Student: Which surface of the Bradyrhizobium protein Blr7684 does this nanobody cover? Both chains are numbered sequentially, without antibody numbering.

Target: MSSVLRFQRPRKLKSGTSPSDQRLPDVLANVAALLSQVEALKIKTADDARQAIFLLELANTCIRLIVGQTNLDEEVRKALLAHSAMIDMRLGAARRDASILKS

Starting binder: EVQLVESGGGVVQPGGSLRLSCVASRIVFVLDVMAWYRQTPGNQRDWLATISIGGITTYADSVKGRFTVSRDNAKNTVYLQMNSLRPEDTALYYCRDESLDYWGQGTLVTVSS

Computed backbone of the complex, before any changes:
Amino acid sequence: MSSVLRFQRPRKLKSGTSPSDQRLPDVLANVAALLSQVEALKIKTADDARQAIFLLELANTCIRLIVGQTNLDEEVRKALLAHSAMIDMRLGAARRDASILKS
Amino acid sequence: EVQLVESGGGVVQPGGSLRLSCVASRIVFVLDVMAWYRQTPGNQRDWLATISIGGITTYADSVKGRFTVSRDNAKNTVYLQMNSLRPEDTALYYCRDESLDYWGQGTLVTVSS
């Protein structure tokens, strides 16, 4: 599992559209893909837990970039912040697993 | 403001099938865990099925094997395929966003002989 994981690349924006309008769907798709990869991990080893931490931290980084946009719809911002809080809880659990489990 | 809209309810005979849809108006739907519930008069809402971000499904024992939940992230839609319907499946069916704790308004399913 951990040795074969791959990341989806961000989609490029098409010519003639606002970058903020196109970037949001692509970033959301990337976050969803990262979270789906975490779901697919069956954490049995400390290495699995560290992989989950990496994916979750990357997902949070993507969310922070979106939330910093000045023209983001406030309901979308609120939903993204709620998701970031849930990711933080999952990070706490994964960090505990990494400290307890064998590699 | 309405965030989830269920549809596809109606009247069907026992043994029949229906497909319910739940359309989310939010672009962040792709990040959400979604679920179906149902409610009969005078009772609490009963959980039926959950579908995760990555498409992992779980079901209540009462519907396992008869109901199938699925999602289409491109359409911001979650579905409930209901087969082999029974009179006791008569209820108001709700879609719920488990991640953000939103409910739809419900769609009525009546299974009547």
């Amino acid at each position: 599992m951990s040795s074969v994981l791959r990341f989806q690349r961000p989609r490029k924006l098409k010519s003639g559209t606002s970058p903020s309008d196109q970037r949001l769907p692509d970033v959301l798709a990337n976050v969803a893909a990262l979270l789906s990869q975490v779901e697919a991990l069956k954490i049995k080893t400390a290495d699995d837990a560290r992989q989950a931490i990496f994916l979750l931290e990357l997902a949070n980084t993507c969310i922070r970039l979106i939330v910093g946009q000045t023209n983001l719809d406030e309901e979308v911002r609120k939903a993204l912040l709620a998701h970031s809080a849930m990711i933080d809880m999952r990070l706490g659990a994964a960090r505990r697993d990494a400290s307890i489990l064998k590699s | 403001e309405v965030q989830l809209v269920e549809s596809g309810g109606g009247v069907v005979q026992p043994g029949g099938s229906l497909r319910l849809s739940c359309v989310a108006s939010r672009i962040v739907f792709v990040l959400d865990v979604m679920a179906w519930y149902r409610q009969t008069p005078g009772n609490q809402r009963d959980w039926l099925a959950t579908i995760s971000i990555g498409g992992i499904t779980t079901y209540a024992d009462s519907v396992k094997g008869r109901f199938t939940v699925s999602r289409d992230n491109a359409k911001n839609t979650v579905y409930l395929q209901m087969n082999s319907l029974r009179p006791e499946d008569t209820a108001l069916y709700y879609c719920r966003d488990e991640s953000l704790d939103y409910w739809g308004q419900g769609t009525l399913v009546t299974v009547s002989s």

Tutor: It covers a largely hydrophobic, helical surface formed by two target stretches, roughly L24 to A40 and E75 to M86. The binder's CDR1 lays I27, V28, V30 and L31 around target L28, while its R26 forms a salt bridge with target E75 and its D32 hydrogen-bonds to target H83. CDR2 hydrogen-bonds to target E39, and CDR3 touches target A79. All structures and outcomes here are computed predictions, plausible but unconfirmed by measurement. Each mutant is compared with the best design so far, called the template.

Student: What about S52H, I53G and G54K together? All three original residues hydrogen-bond to target E39, the latter two through their backbones, and I53 also rests against target A32 and L35.

Tutor: This is expected to hurt badly. No reliable binding pose emerges. Crowding the loop while removing its hydrophobic side chain may disrupt the fit around target E39, but the blame cannot be divided among the swaps.

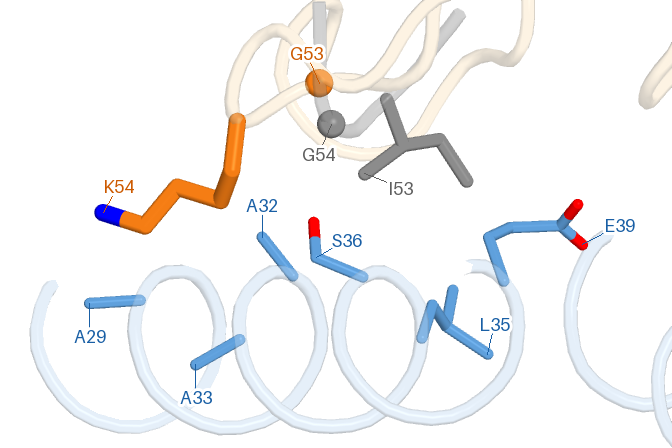
Binder G54K and I53G near target A32, L35, S36 and E39, with old side chains gray, new ones orange and target residues blue. Here and below, any dashes link polar atoms that lie close in one sampled model; a bond that most other predictions lack is treated as absent in the text.

Student: And L31R, G55L and L100V? Binder L31 contacts target L28, V31, A32 and H83, G55 has no consistent partner, and L100 meets target A79.

Tutor: These are expected to hurt greatly, and the binder cannot be placed with confidence. A charged arginine in a hydrophobic patch is one suspect, though this mutant does not isolate it.

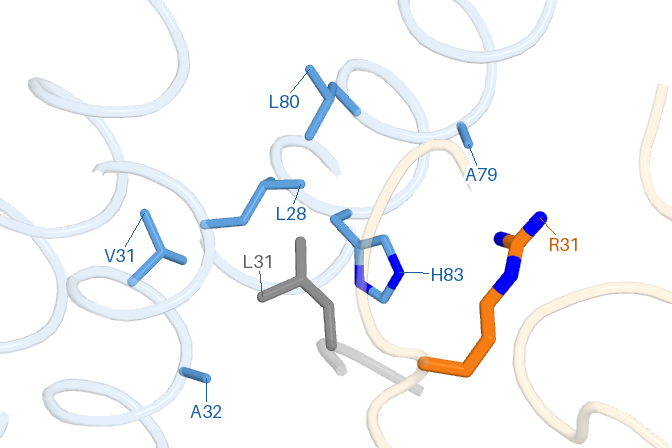
Binder L31R, overlaid on the template's pose, near target L28, V31, A32 and H83.

Student: What does I53T do where the binder's isoleucine meets target A32 and L35 and its backbone bonds to E39?

Tutor: Little change is expected, so the template stays. Threonine keeps the packing but loses the backbone bond, while binder S99 gains contact with target M86. The gain and loss may offset each other.

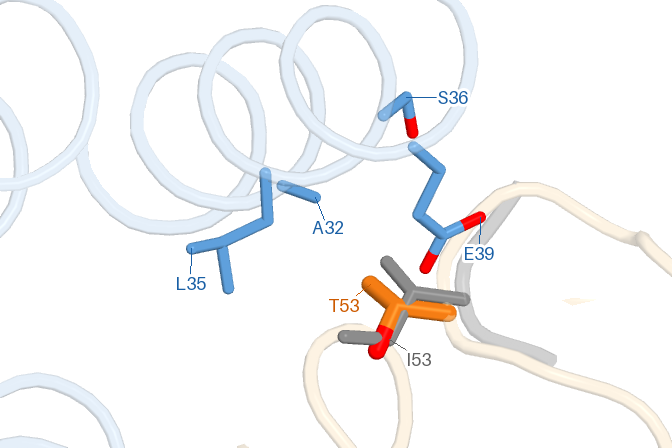
Binder I53T beside target A32, L35, S36 and E39.

Student: Binder D32 hydrogen-bonds to target H83. How does D32S fare?

Tutor: It is expected to help, and it becomes the template. Serine only grazes H83, but binder L100 now reaches that histidine and binder S99 meets target M86, while binder V30 loses target A32. A smaller, uncharged residue may let CDR3 settle against the helix.

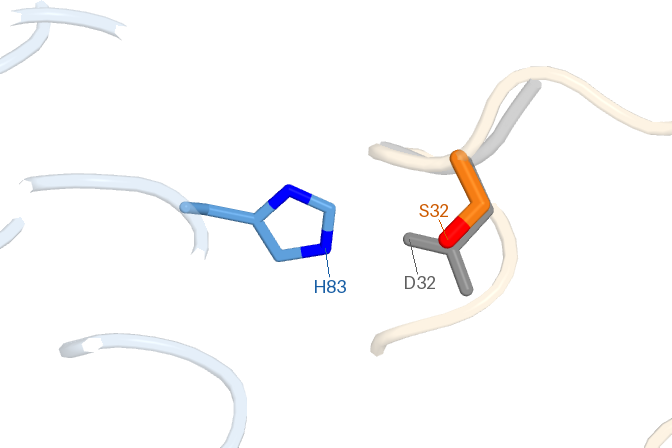
Binder D32S beside target H83.

Student: What about V30L, S32N and I56K? Binder V30 leans on target L28, while S32 and I56 just brush target H83 and E39, respectively.

Tutor: The combination is expected to hurt severely. Without a dependable pose, there are no new contacts to explain why. The larger CDR1 side chains might crowd the interface, but no single swap can be blamed.

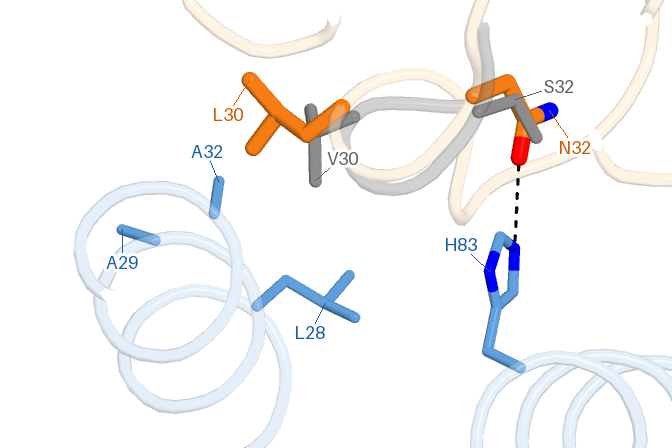
Binder V30L and S32N near target L28, A29, A32 and H83.

Student: And L31V, where the binder's leucine sits among target L28, V31, A32 and H83?

Tutor: It is expected to hurt a great deal. Valine keeps those partners and even adds a backbone hydrogen bond to H83, so the contacts do not explain the result. Perhaps leucine's longer reach fills the space between the helices better.

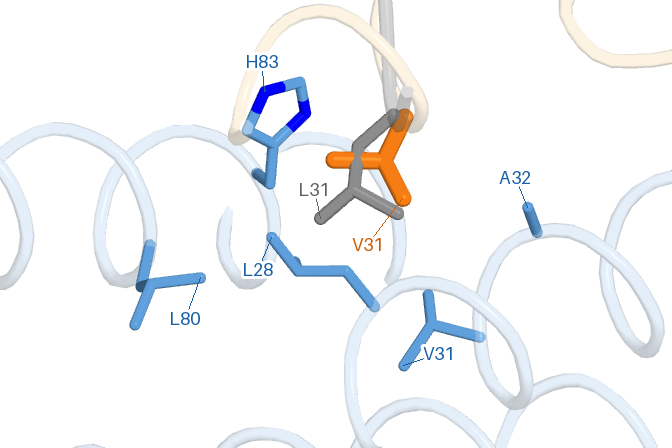
Binder L31V among target L28, V31, A32, L80 and H83.

Student: Binder G54 bonds to target E39 through its backbone. What happens with G54K alone?

Tutor: That swap is expected to hurt badly, leaving no trustworthy pose. Although lysine could attract a glutamate, there is probably too little room for a long side chain where the loop approaches the helix.

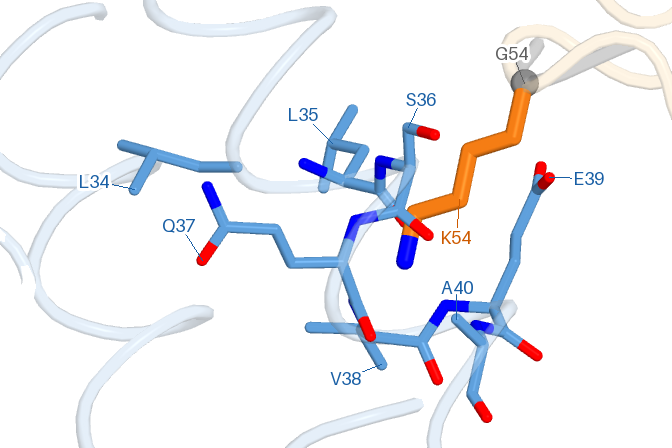
Binder G54K, overlaid on the template's pose, near target L35, S36, E39 and A40.

Student: How about I56R, given that binder I56 only skims target E39?

Tutor: It is expected to make little difference and is not kept. Arginine lands near target K42, whose like charge may cancel any attraction to E39. Packing elsewhere shifts both ways: for example, binder L100 gains target A82 while binder S99 loses target M86.

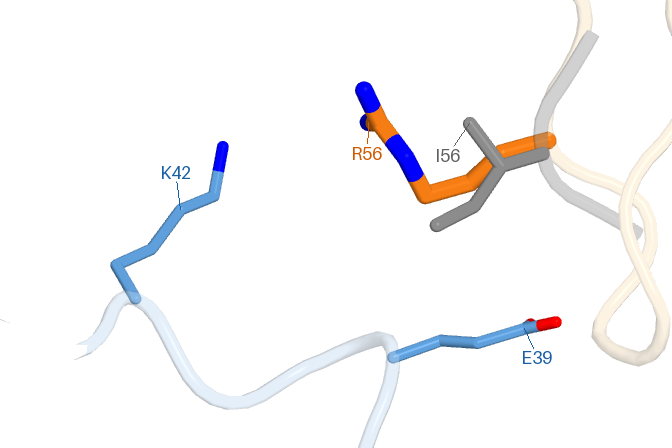
Binder I56R near target E39 and K42.

Student: Binder V28 lies against target A79 and L80. What comes of V28T?

Tutor: This swap is expected to help, and it joins D32S in the template. Threonine keeps both partners, while binder I27 gains target V76 and binder V30 regains target A32. Its valine-like shape probably preserves the fit while allowing a small adjustment of CDR1.

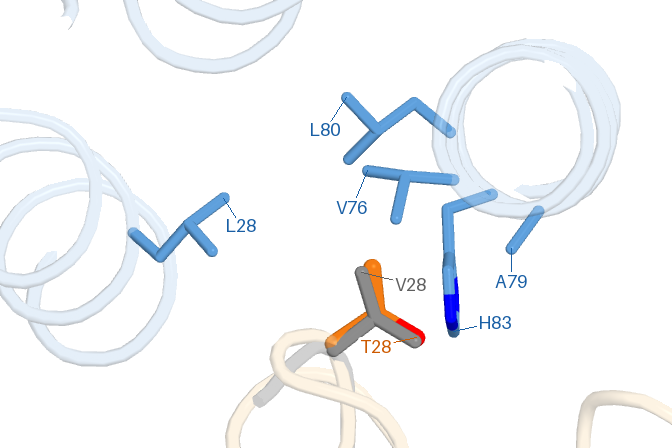
Binder V28T near target L28, V76, A79 and L80.

Student: What about Y102D, at a binder position with no lasting target contact?

Tutor: No real change is expected, and the template stands. Aspartate also finds no steady partner, which probably explains the tolerance, although binder L31 picks up contact with target L28.

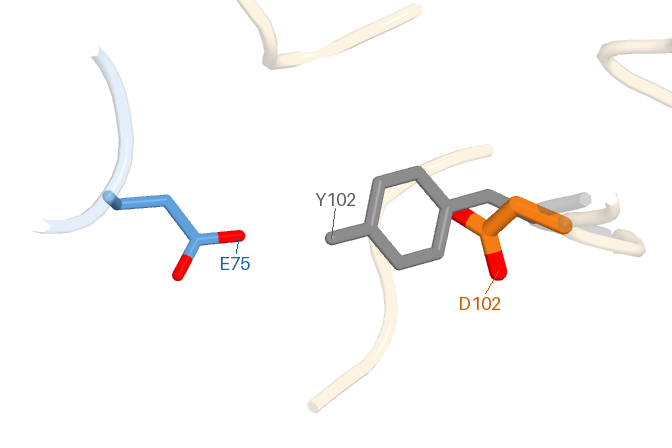
Binder Y102D with target E75.

Student: Binder L100 touches target A79 and H83. How does L100I compare?

Tutor: It is expected to hurt. Isoleucine keeps A79 but loses H83, and binder S99 lets go of target M86. Branching nearer the backbone may keep CDR3 from lying as closely along this helix.

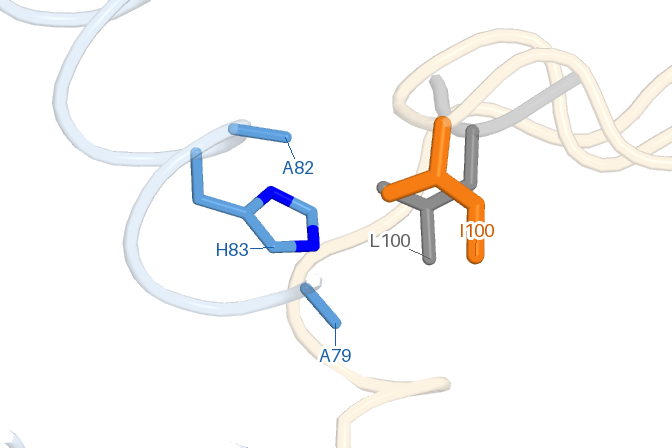
Binder L100I near target A79, A82 and H83.

Student: And V30I, where the binder's valine contacts target L28 and A32?

Tutor: The expected effect is neutral, so valine stays. Isoleucine holds both contacts and adds target A29. There seems to be room for the extra carbon but little reward for it.

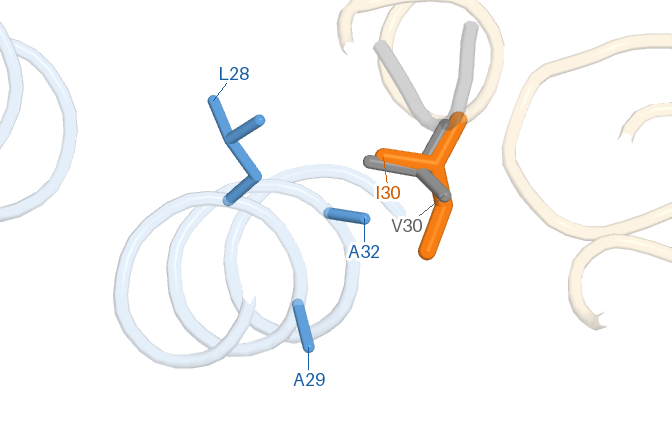
Binder V30I beside target L28, A29 and A32.

Student: Binder S52 hydrogen-bonds to target E39. What does S52Y do?

Tutor: Tyrosine is expected to hurt greatly, and no convincing pose is found. It has a hydroxyl too, but its bulky ring probably cannot put that group where serine does.

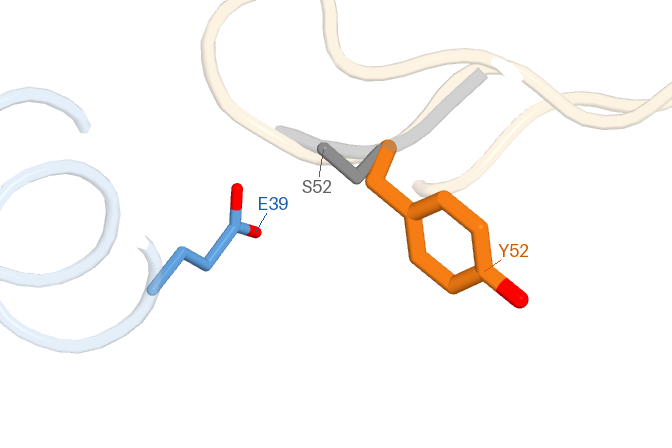
Binder S52Y, overlaid on the template's pose, with target E39.

Student: What about L31R alone? In this template, the leucine touches target V31, A32 and H83.

Tutor: It is expected to hurt severely. The binder adopts a different pose, with the arginine just brushing target R6. The likely cause is the cost of burying a charge in the hydrophobic spot that leucine occupies.

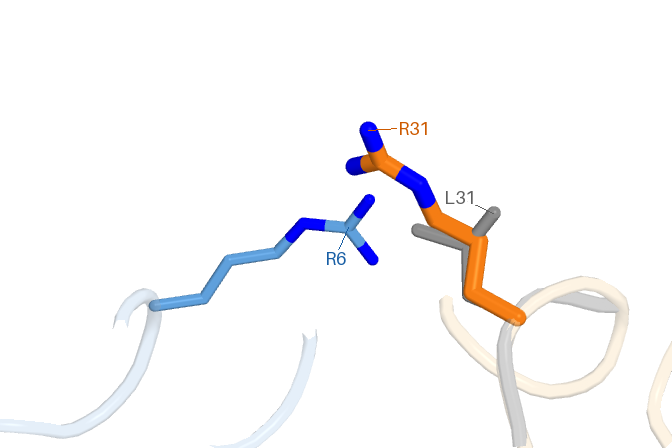
Binder L31R near target R6, with the template overlaid on the mutant's pose.

Student: How do G54A, I56Y and Y102D fare together? Binder G54 has its backbone bond to target E39, I56 hardly reaches that glutamate, and Y102 has no regular partner.

Tutor: They are expected to help, and all three enter the template. Alanine keeps the backbone bond and nestles against target S36 and E39, tyrosine lies against E39, and aspartate remains unengaged. Since Y102D alone looks neutral, the added CDR2 packing is the likely source, though neither CDR2 swap can be credited separately.

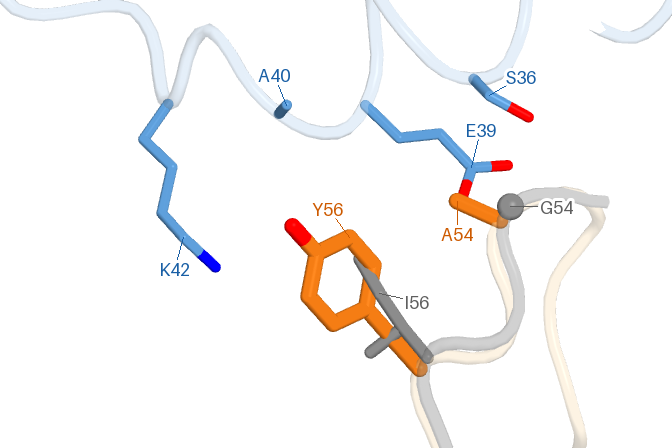
Binder G54A and I56Y near target S36, E39, A40 and K42.

Student: What about V30I, V33T and I53L? Binder V30 touches target L28 and A32, V33 has no stable contact, and I53 meets target A32 and L35, with a backbone bond to E39.

Tutor: Together they are expected neither to help nor to hurt, and none is kept. Positions 30 and 33 show no change in partners. Leucine retains target A32 and L35 but trades the E39 hydrogen bond for packing, so the overall fit may be similar.

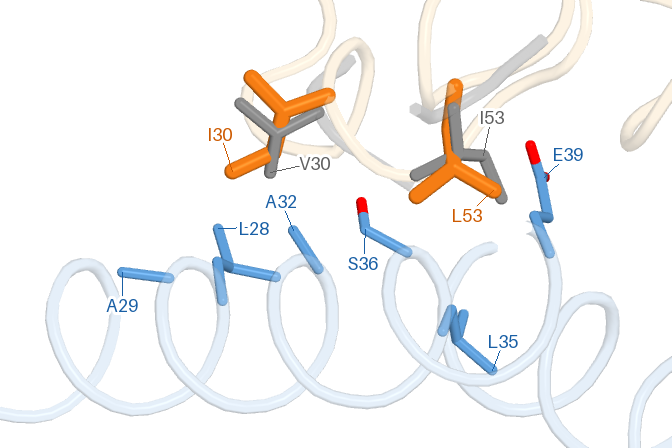
Binder I53L and V30I near target L28, A32, L35 and E39.

Student: And I53L by itself, starting from those same contacts with target A32, L35 and E39?

Tutor: Alone, it is expected to hurt. Leucine touches all three, but the backbone bond disappears and binder S99 loses target M86. That bond is also absent in the neutral I53T and triple mutants, so its loss is not a sufficient explanation. Losing M86 as well may tip the balance.

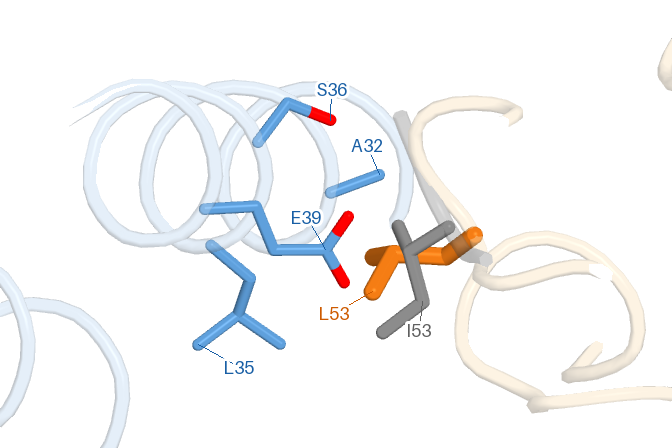
Binder I53L beside target A32, L35, S36 and E39.

Student: What does V30I alone do on this template, where valine still rests on target L28 and A32?

Tutor: It is expected to leave things about level and is not adopted. Isoleucine keeps the same partners, suggesting that either side chain serves here.

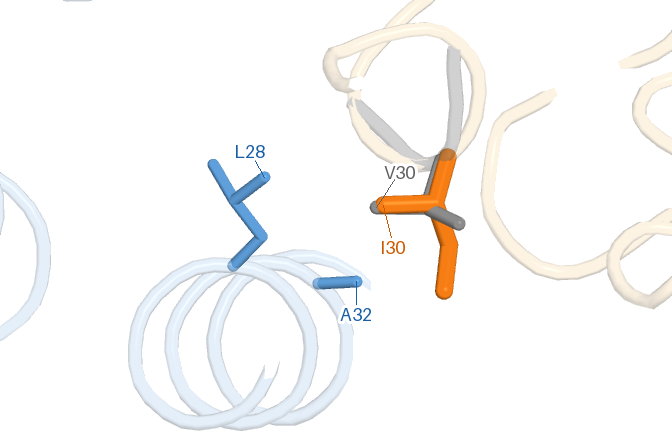
Binder V30I beside target L28 and A32.

Student: Binder I27 sits against target L24, L28 and V76. How about I27W?

Tutor: This is expected to hurt badly, with the binder's placement left uncertain. Tryptophan is hydrophobic, but its broad, rigid ring is probably too large for the space among those residues.

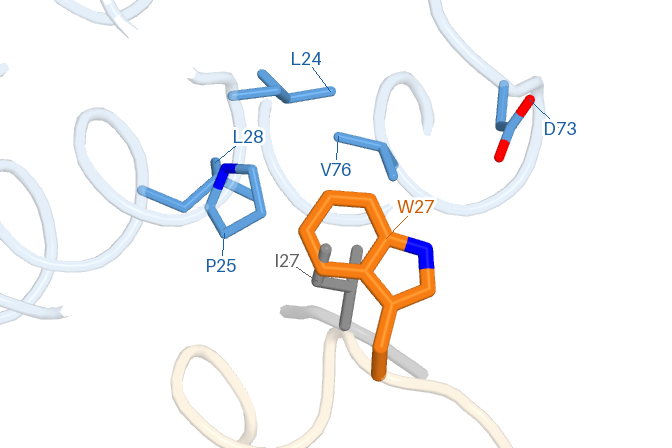
Binder I27W near target L24, P25, L28 and V76.

Student: Which design comes out best overall?

Tutor: The template carrying V28T, D32S, G54A, I56Y and Y102D. Together these swaps are expected to help greatly relative to the start, and the interface is predicted with confidence.

Final binder: EVQLVESGGGVVQPGGSLRLSCVASRITFVLSVMAWYRQTPGNQRDWLATISIAGYTTYADSVKGRFTVSRDNAKNTVYLQMNSLRPEDTALYYCRDESLDDWGQGTLVTVSS

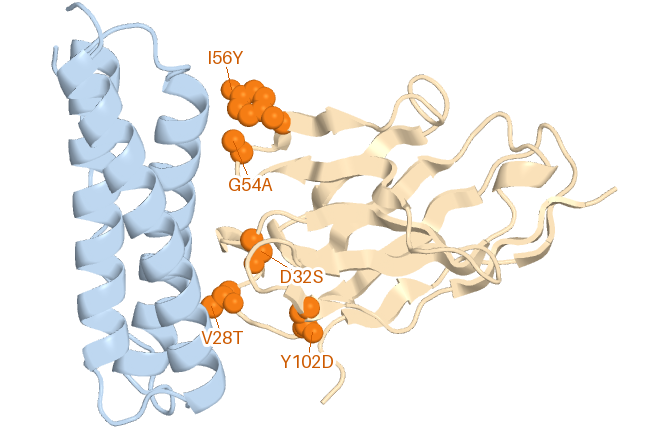
The whole final complex, with the target pale blue, the binder pale orange and side chains that differ from the start as orange spheres.

Student: What does this target want from a binder?

Tutor: The predictions favor closely fitted, medium-sized side chains on its hydrophobic surface. In CDR1, that means I27 against target L24, L28 and V76, T28 against target A79 and L80, valine or isoleucine at 30, and L31 against target V31, A32 and H83. A small, neutral serine is favored at binder position 32, with CDR3 placing L100 on target A79 and H83, and S99 on target M86.

Around target E39, they favor a compact CDR2, with hydrogen bonds from S52 and the backbones of I53 and A54, and Y56 packed alongside. Alanine and tyrosine are supported only in combination.

They disfavor large rings at binder positions 27 and 52, arginine at 31 and lysine at 54. Even the conservative swaps L31V, L100I and I53L are each expected to hurt on their own, so a side chain's length and branching appear to matter along with its hydrophobicity.